Shaping a nanobody against a bacterial response regulatory domain

How does a protein grip a surface where acidic side chains lie among aromatic rings, on a helix beside a strand? Any charged group it covers gives up some water, and the contacts formed must repay that cost. The target posing this problem is a bacterial response regulatory domain-containing protein, and the binder is a 123-residue nanobody.

Target sequence: MTKKILVVDDEPDVREFLCTYLEDVGYETRTAADGMAAMDLIEGEKPDLILLDLMMPQETGTGLYRKLHHKKEFKDIPVIVISGVAGRDVAVSKSVPVFDKPVDTKGLLAAVERFIGRA

Starting nanobody: QWQLVESGGGLVQAGGSLRLSCTASGFIFSTSLFGWYRQTAGNEREWVAFIAAGGGLYYADSVKGRFTISRDNAKNTVYLQMNSLKPEDTAVYYCAARRPRSGWTTPRENYYWGQGTPVTVSS

Co-folded model of the target and the binder:
Amino acid sequence: MTKKILVVDDEPDVREFLCTYLEDVGYETRTAADGMAAMDLIEGEKPDLILLDLMMPQETGTGLYRKLHHKKEFKDIPVIVISGVAGRDVAVSKSVPVFDKPVDTKGLLAAVERFIGRA
Amino acid sequence: QWQLVESGGGLVQAGGSLRLSCTASGFIFSTSLFGWYRQTAGNEREWVAFIAAGGGLYYADSVKGRFTISRDNAKNTVYLQMNSLKPEDTAVYYCAARRPRSGWTTPRENYYWGQGTPVTVSS
């Protein structure tokens, strides 16, 4: 089964780059531009992992993260945070890997593989 | 519909430079992510650089600071400026274009590829 990764980031170029990078190694991807759109997609079809930018307008990534962890059906979906400098000390579980932008792609892939295996 | 033609490859000494060009023909150049990949004999193609439709630039660690990807929308051309070339840069270089995404997308099914242009860096 091909593992499914949801990429949540308000920057279109970042979404396209991350999806392309992850698809090149064999994952299936989908994108959302904000936390509300992301939540709709997650409720419609649960991904195997979420890449989450915490610094998004309206509904911050922190807001999405909290909503996921209040729902039993979604709380166990692995999350990897990708943030700018301003998002470094955000309120997420200590088990959540955090990557600064620009993203260390080898480190990101290693973290994805630890959570959901190789593609 | 889409046709990608690479040019600019050749033989160059280590420390030298080459500029690769990739000319696209088709109706939708400005909405595509373009990339350069390279492949050595017996190995999988590896990513080198991407330029996103919005202008975002992304590079593999092995080429950062030495290679620059750019695009000229008026000429439907993507470039790869390769400086400070090393023997390990020897490969066939491929231009690729990616269609815009819709829904869940699977590995590599929506790529268009050029024929490749060989680059040899001698020591």

All structures and binding outcomes here are computed predictions, and none comes from an experiment. Residues are numbered sequentially along each chain, without an antibody numbering scheme.

1. The first candidate carries T105L in CDR3, the third binding loop. Binder Thr105 hydrogen-bonds to target Glu23 and Thr29 and pairs backbone to backbone with Thr29. For this variant, predicted affinity declines from that of the starting design. Leucine loses these bonds and only grazes target Glu28, suggesting that a larger, nonpolar side chain cannot settle against the strand. Threonine stays.

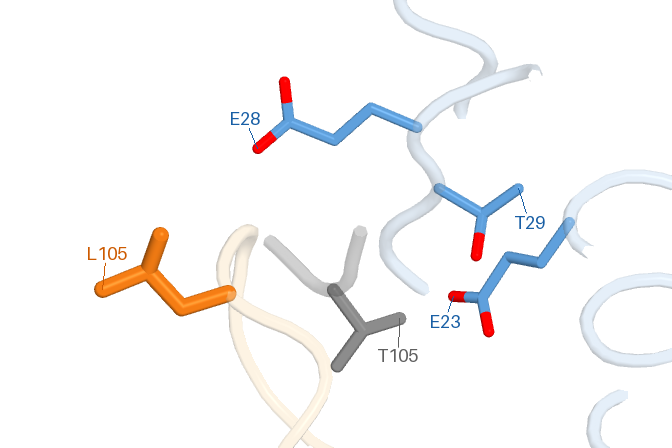
T105L near target Glu23, Glu28 and Thr29, with the old side chain gray, the new one orange and target residues blue. Each close-up shows one of several predicted models, with close polar atoms joined by dashes; the discussion ignores those that don't recur across predictions.

2. Y58P replaces a CDR2 tyrosine that rests against target Phe17. The binder bearing it is predicted to fall far short of the best design so far, and is dropped. No reliable bound arrangement emerges. Proline removes both an aromatic ring and a backbone hydrogen-bond donor, so it may disturb packing and local structure together.

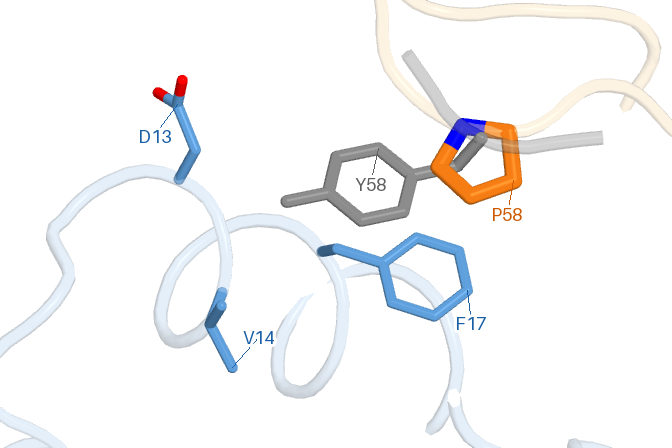
Y58P near target Asp13, Val14 and Phe17.

3. This candidate combines G55P and W104Y. In CDR2, the Gly55 backbone hydrogen-bonds to target Asp13. In CDR3, Trp104 nestles among target Lys4, Ile5, Glu28, Thr29, Arg30, Glu45 and Pro47, hydrogen-bonding to Glu45. In the prediction, the double mutant looks like a step backward. Pro55 merely brushes Asp13, as Tyr104 does Arg30. Proline lacks an amide hydrogen and tyrosine offers a smaller ring system, so either could be responsible. Neither is kept.

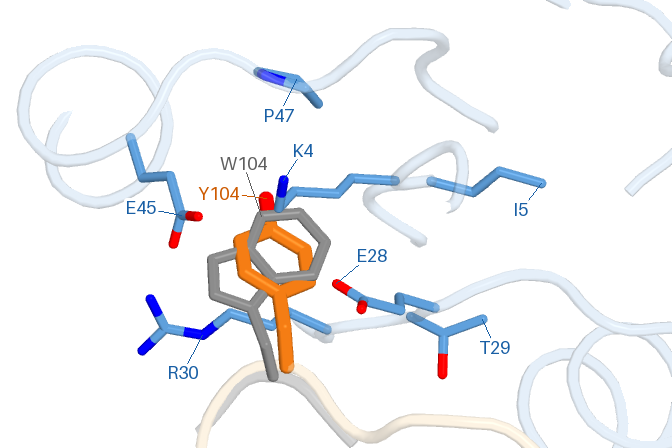
W104Y among target Lys4, Ile5, Glu28, Thr29, Arg30, Glu45 and Pro47.

4. P107A and R108E alter neighbours in CDR3, where Pro107 lies against target Glu23 and Arg108 has no lasting partner. Between this variant and the best design so far, neither is clearly the better predicted binder. Ala107 still meets Glu23, and Glu108 remains unengaged, which may explain why the charge reversal is tolerated. The pair is not adopted.

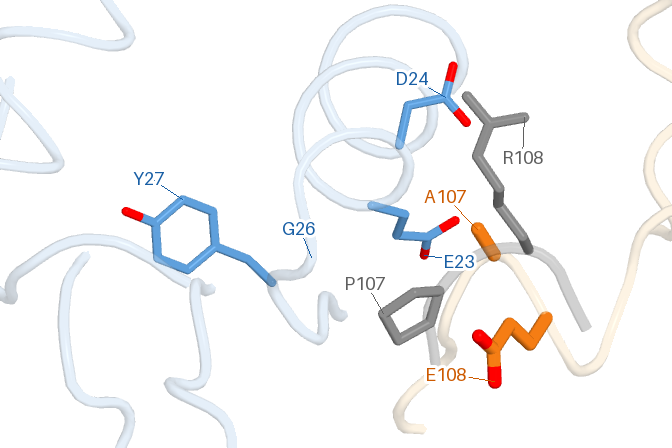
P107A and R108E near target Glu23, Asp24, Gly26 and Tyr27.

5. A53T changes a CDR2 alanine that only skims target Asp13. The predicted outcome is a gain of affinity. Thr53 sits against target Glu16 and hydrogen-bonds to it through both backbone and side chain. A hydroxyl suits a carboxylate, and these bonds probably outweigh the one that binder Thr105 loses to target Glu23. A53T is carried forward.

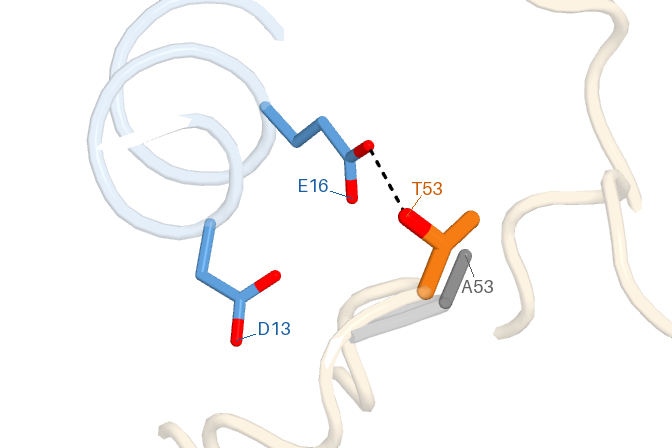
A53T near target Asp13 and Glu16.

6. R98Y and R101F exchange two CDR3 arginines for aromatic residues. Both arginines form salt bridges with target Glu23, while Arg101 also touches target Cys19 and hydrogen-bonds to Thr20. The mutant is expected to bind far less avidly than the best design so far. Tyr98 leans on Thr20, and Phe101 finds no stable contact. Leaving Glu23 without either positive partner is the likely cost, and both arginines stay.

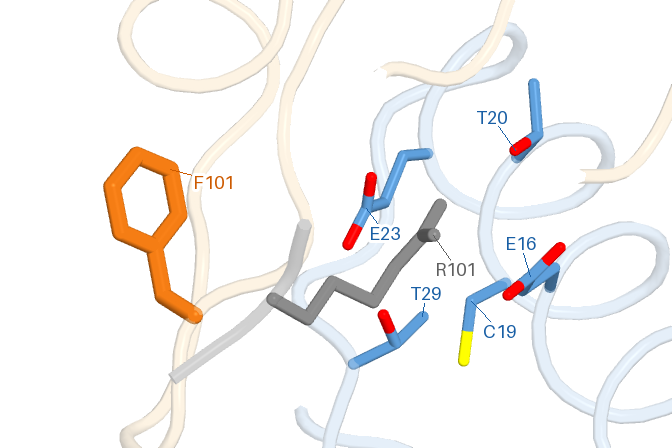
R101F near target Glu16, Cys19, Thr20, Glu23 and Thr29.

7. R98N changes just one of the arginines paired with target Glu23. For this variant, computed affinity declines. Asn98 hardly reaches target Thr20 and Glu23, and binder Tyr111 loses its hydrogen bond to target Asp24. Position 98 thus matters by itself, probably through arginine's length and charge. The replacement is discarded.

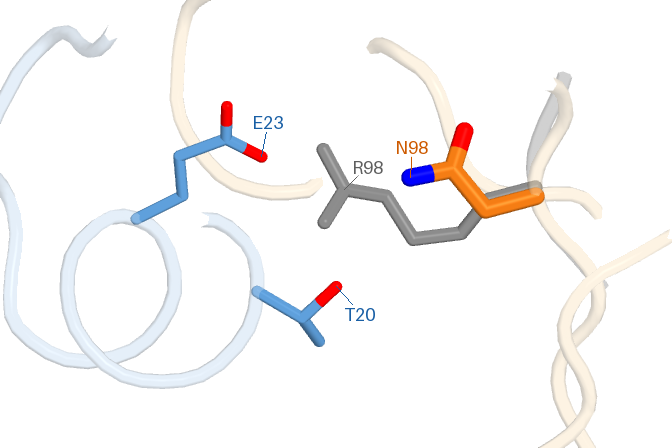
R98N near target Thr20 and Glu23.

8. Y111R replaces the CDR3 tyrosine that hydrogen-bonds to target Asp24. The binder bearing it is predicted to outperform the best design so far. Arg111 forms a salt bridge with Asp24, plausibly a better match for this acidic end of the helix. The gain comes even though binder Arg101 lets go of target Cys19, Thr20 and Glu23. Y111R joins A53T.

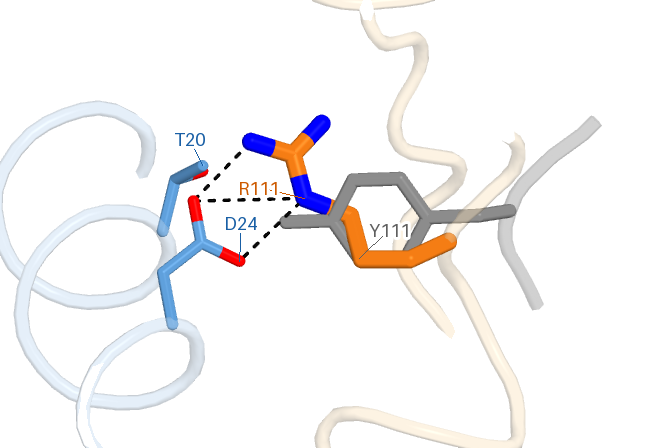
Y111R near target Thr20 and Asp24.

9. A52K puts lysine in place of a CDR2 alanine that sits against target Asp13. As modelled, the mutant looks like a long step backward. It yields no dependable complex, so contacts cannot explain the loss. Perhaps lysine simply lacks room here, however attractive the nearby negative charge. Alanine stays.

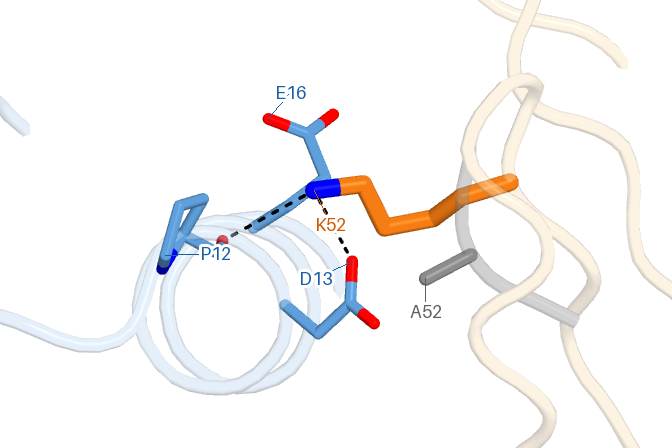
A52K near target Pro12, Asp13 and Glu16.

10. G55A adds a methyl group to the CDR2 glycine at position 55, whose backbone bonds to target Asp13. Of the two, the variant and the best design so far, the latter is the better predicted binder and is retained. Ala55 loses the bond, as proline did. Because alanine still has its amide hydrogen, the loop may need a backbone shape that glycine adopts most easily.

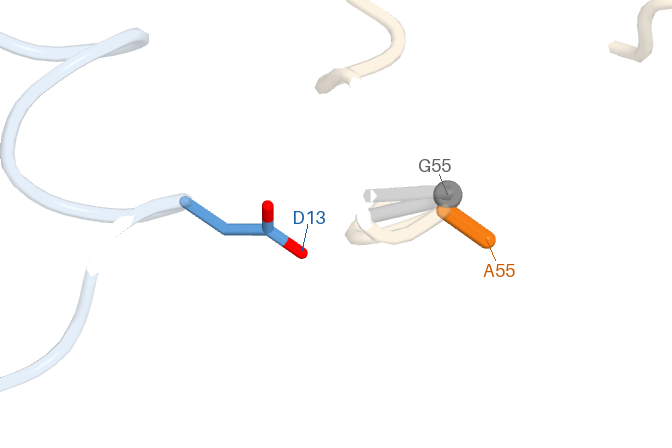
G55A beside target Asp13.

11. Y58R puts a charged side chain where the CDR2 tyrosine meets target Phe17. The predicted outcome is a large loss of affinity. Arg58 still touches Phe17, but binder Gly54 loses its backbone bond to target Asp13, and framework Trp47 parts from the target's Thr105. Arginine apparently cannot support the surrounding interface as the ring does, and it is not kept.

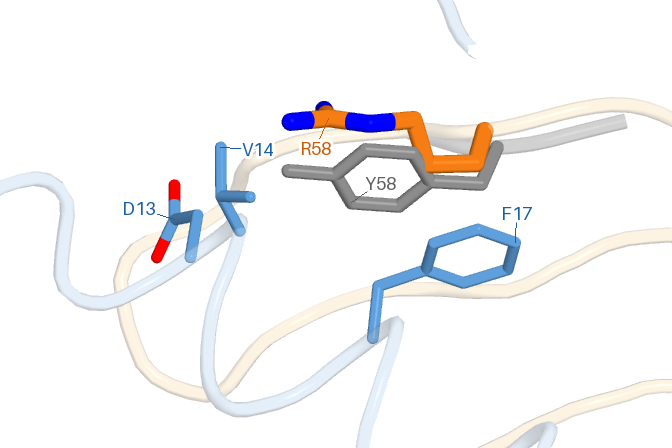
Y58R near target Asp13, Val14 and Phe17.

12. Y58I offers target Phe17 a branched hydrocarbon in place of that same tyrosine. The mutant is expected to bind much less avidly than the best design so far. Ile58 maintains contact with Phe17, yet framework Tyr37 loses packing against target Asp24, and framework Trp47 against target Tyr21 and Thr105. Taken with proline and arginine, this suggests that position 58 needs tyrosine's flat ring, and possibly its hydroxyl. Tyrosine stays.

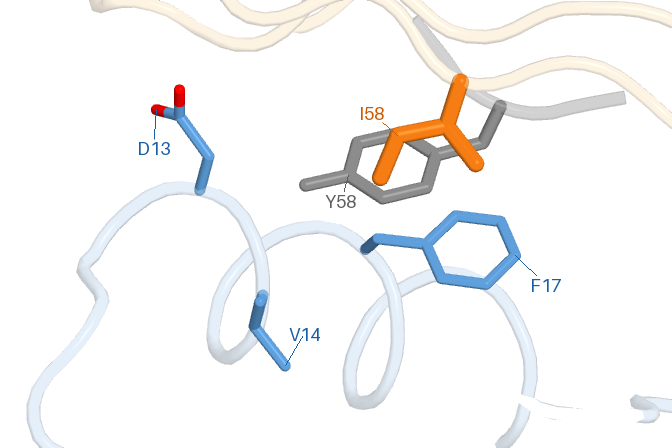
Y58I near target Asp13, Val14 and Phe17.

13. G56S and T105S place a serine in each of CDR2 and CDR3. Binder Gly56 bonds through its backbone to target Asp13, while binder Thr105 touches target Glu23 and pairs with the Thr29 backbone. For this variant, predicted affinity improves. Both backbone bonds survive, Ser56 adds packing and a side-chain hydrogen bond to Asp13, and Ser105 hydrogen-bonds to Glu23. Small hydroxyl-bearing residues seem to suit these carboxylates, although their contributions cannot be separated. Both are carried forward.

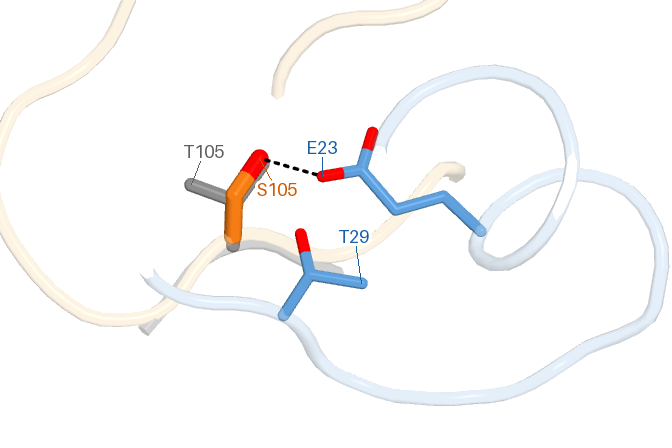
T105S near target Glu23 and Thr29.

14. S32A in CDR1 and R99K in CDR3 change residues with no persistent hold on the target. The binder bearing them is predicted to perform much like the best design so far. Ala32 grazes target Glu16, Lys99 remains unengaged, and binder Tyr58 gains a hydrogen bond to the target's Asp13 backbone. These mild replacements probably lie too far toward the margin to matter, and the pair is set aside.

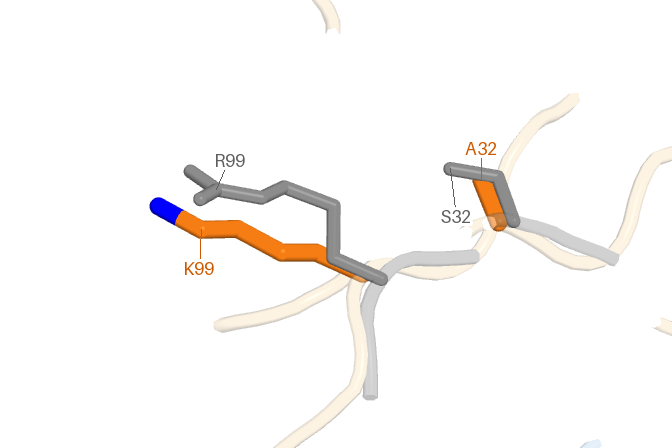
S32A and R99K, with no target residue near enough to be drawn.

15. G103R, S105N, T106S and N110D all fall in CDR3. Gly103 lightly touches target Thr29 and Arg30, Ser105 bonds to target Glu23 and the Thr29 backbone, Thr106 rests on target Glu28, and Asn110 brushes Glu23. In the prediction, this mutant looks like a step backward. The binder shifts, and none of the new residues holds a contact. Binder Arg101 regains its salt bridge to Glu23, but binder Gly55 loses its bond to target Asp13. Lost pairing with the strand may contribute, though no single replacement can be blamed. All are dropped.

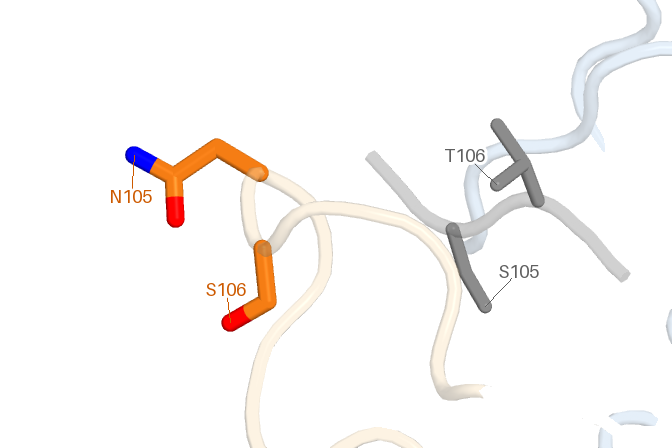
S105N and T106S, with the old binder laid onto the new pose and no target residue near enough to be drawn.

16. This candidate combines F29V and S32A in CDR1 with P100L and P107A in CDR3. Among the old residues, only Pro107 makes a consistent contact, with target Glu23. Between the variant and the best design so far, the better predicted binder is the variant. Leu100 now lies against target Glu16, and Ala107 preserves the Glu23 contact. Elsewhere, binder Trp104 reaches target Leu6 and binder Asn110 hydrogen-bonds to Glu23. Leucine may help by covering glutamate's hydrocarbon stem, but it is never tested alone. All four replacements are kept.

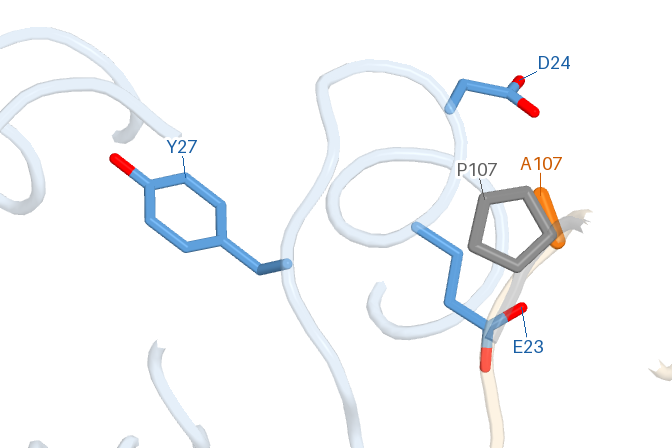
P107A near target Glu23, Asp24 and Tyr27.

That candidate is the best design overall, carrying F29V, S32A, A53T, G56S, P100L, T105S, P107A and Y111R. It is predicted to bind far better than the starting nanobody, with a confidently modelled interface.

Final nanobody: QWQLVESGGGLVQAGGSLRLSCTASGFIVSTALFGWYRQTAGNEREWVAFIATGGSLYYADSVKGRFTISRDNAKNTVYLQMNSLKPEDTAVYYCAARRLRSGWSTARENRYWGQGTPVTVSS

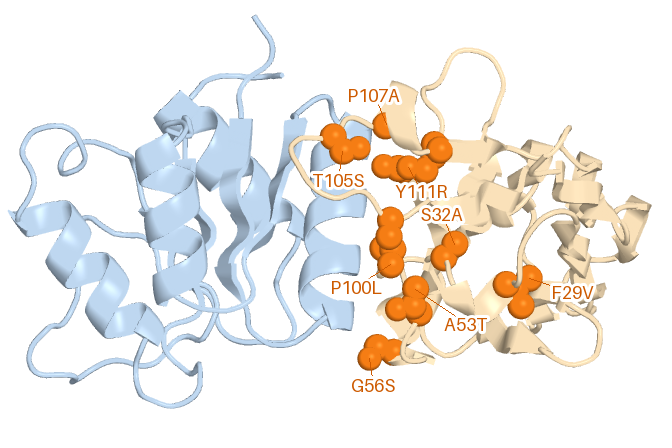
The whole final complex, with the target pale blue, the binder pale orange and side chains that differ from the start as orange spheres.

For this target, the predictions favor a different partner for each part of the acidic helix. Target Asp13 and Glu16 suit a compact CDR2, with Ala52 and Gly55 kept small and hydroxyls at Thr53 and probably Ser56. Target Glu23 and Asp24 suit long, positive side chains at binder positions 98 and 111. Between those ends, target Phe17 and Tyr21 meet the binder's aromatic cluster of Trp47, Phe50 and Tyr58. Along the target's strands, the favored arrangement has the broad ring of binder Trp104 followed by serine or threonine, whose backbone pairs with target Thr29.

The predictions disfavor lysine at binder position 52, alanine or proline at 55, losing the tyrosine at 58, removing the charge at 98 and enlarging the side chain at 105. Even on this acidic surface, added positive charge appears to help only where it fits and reaches a carboxylate.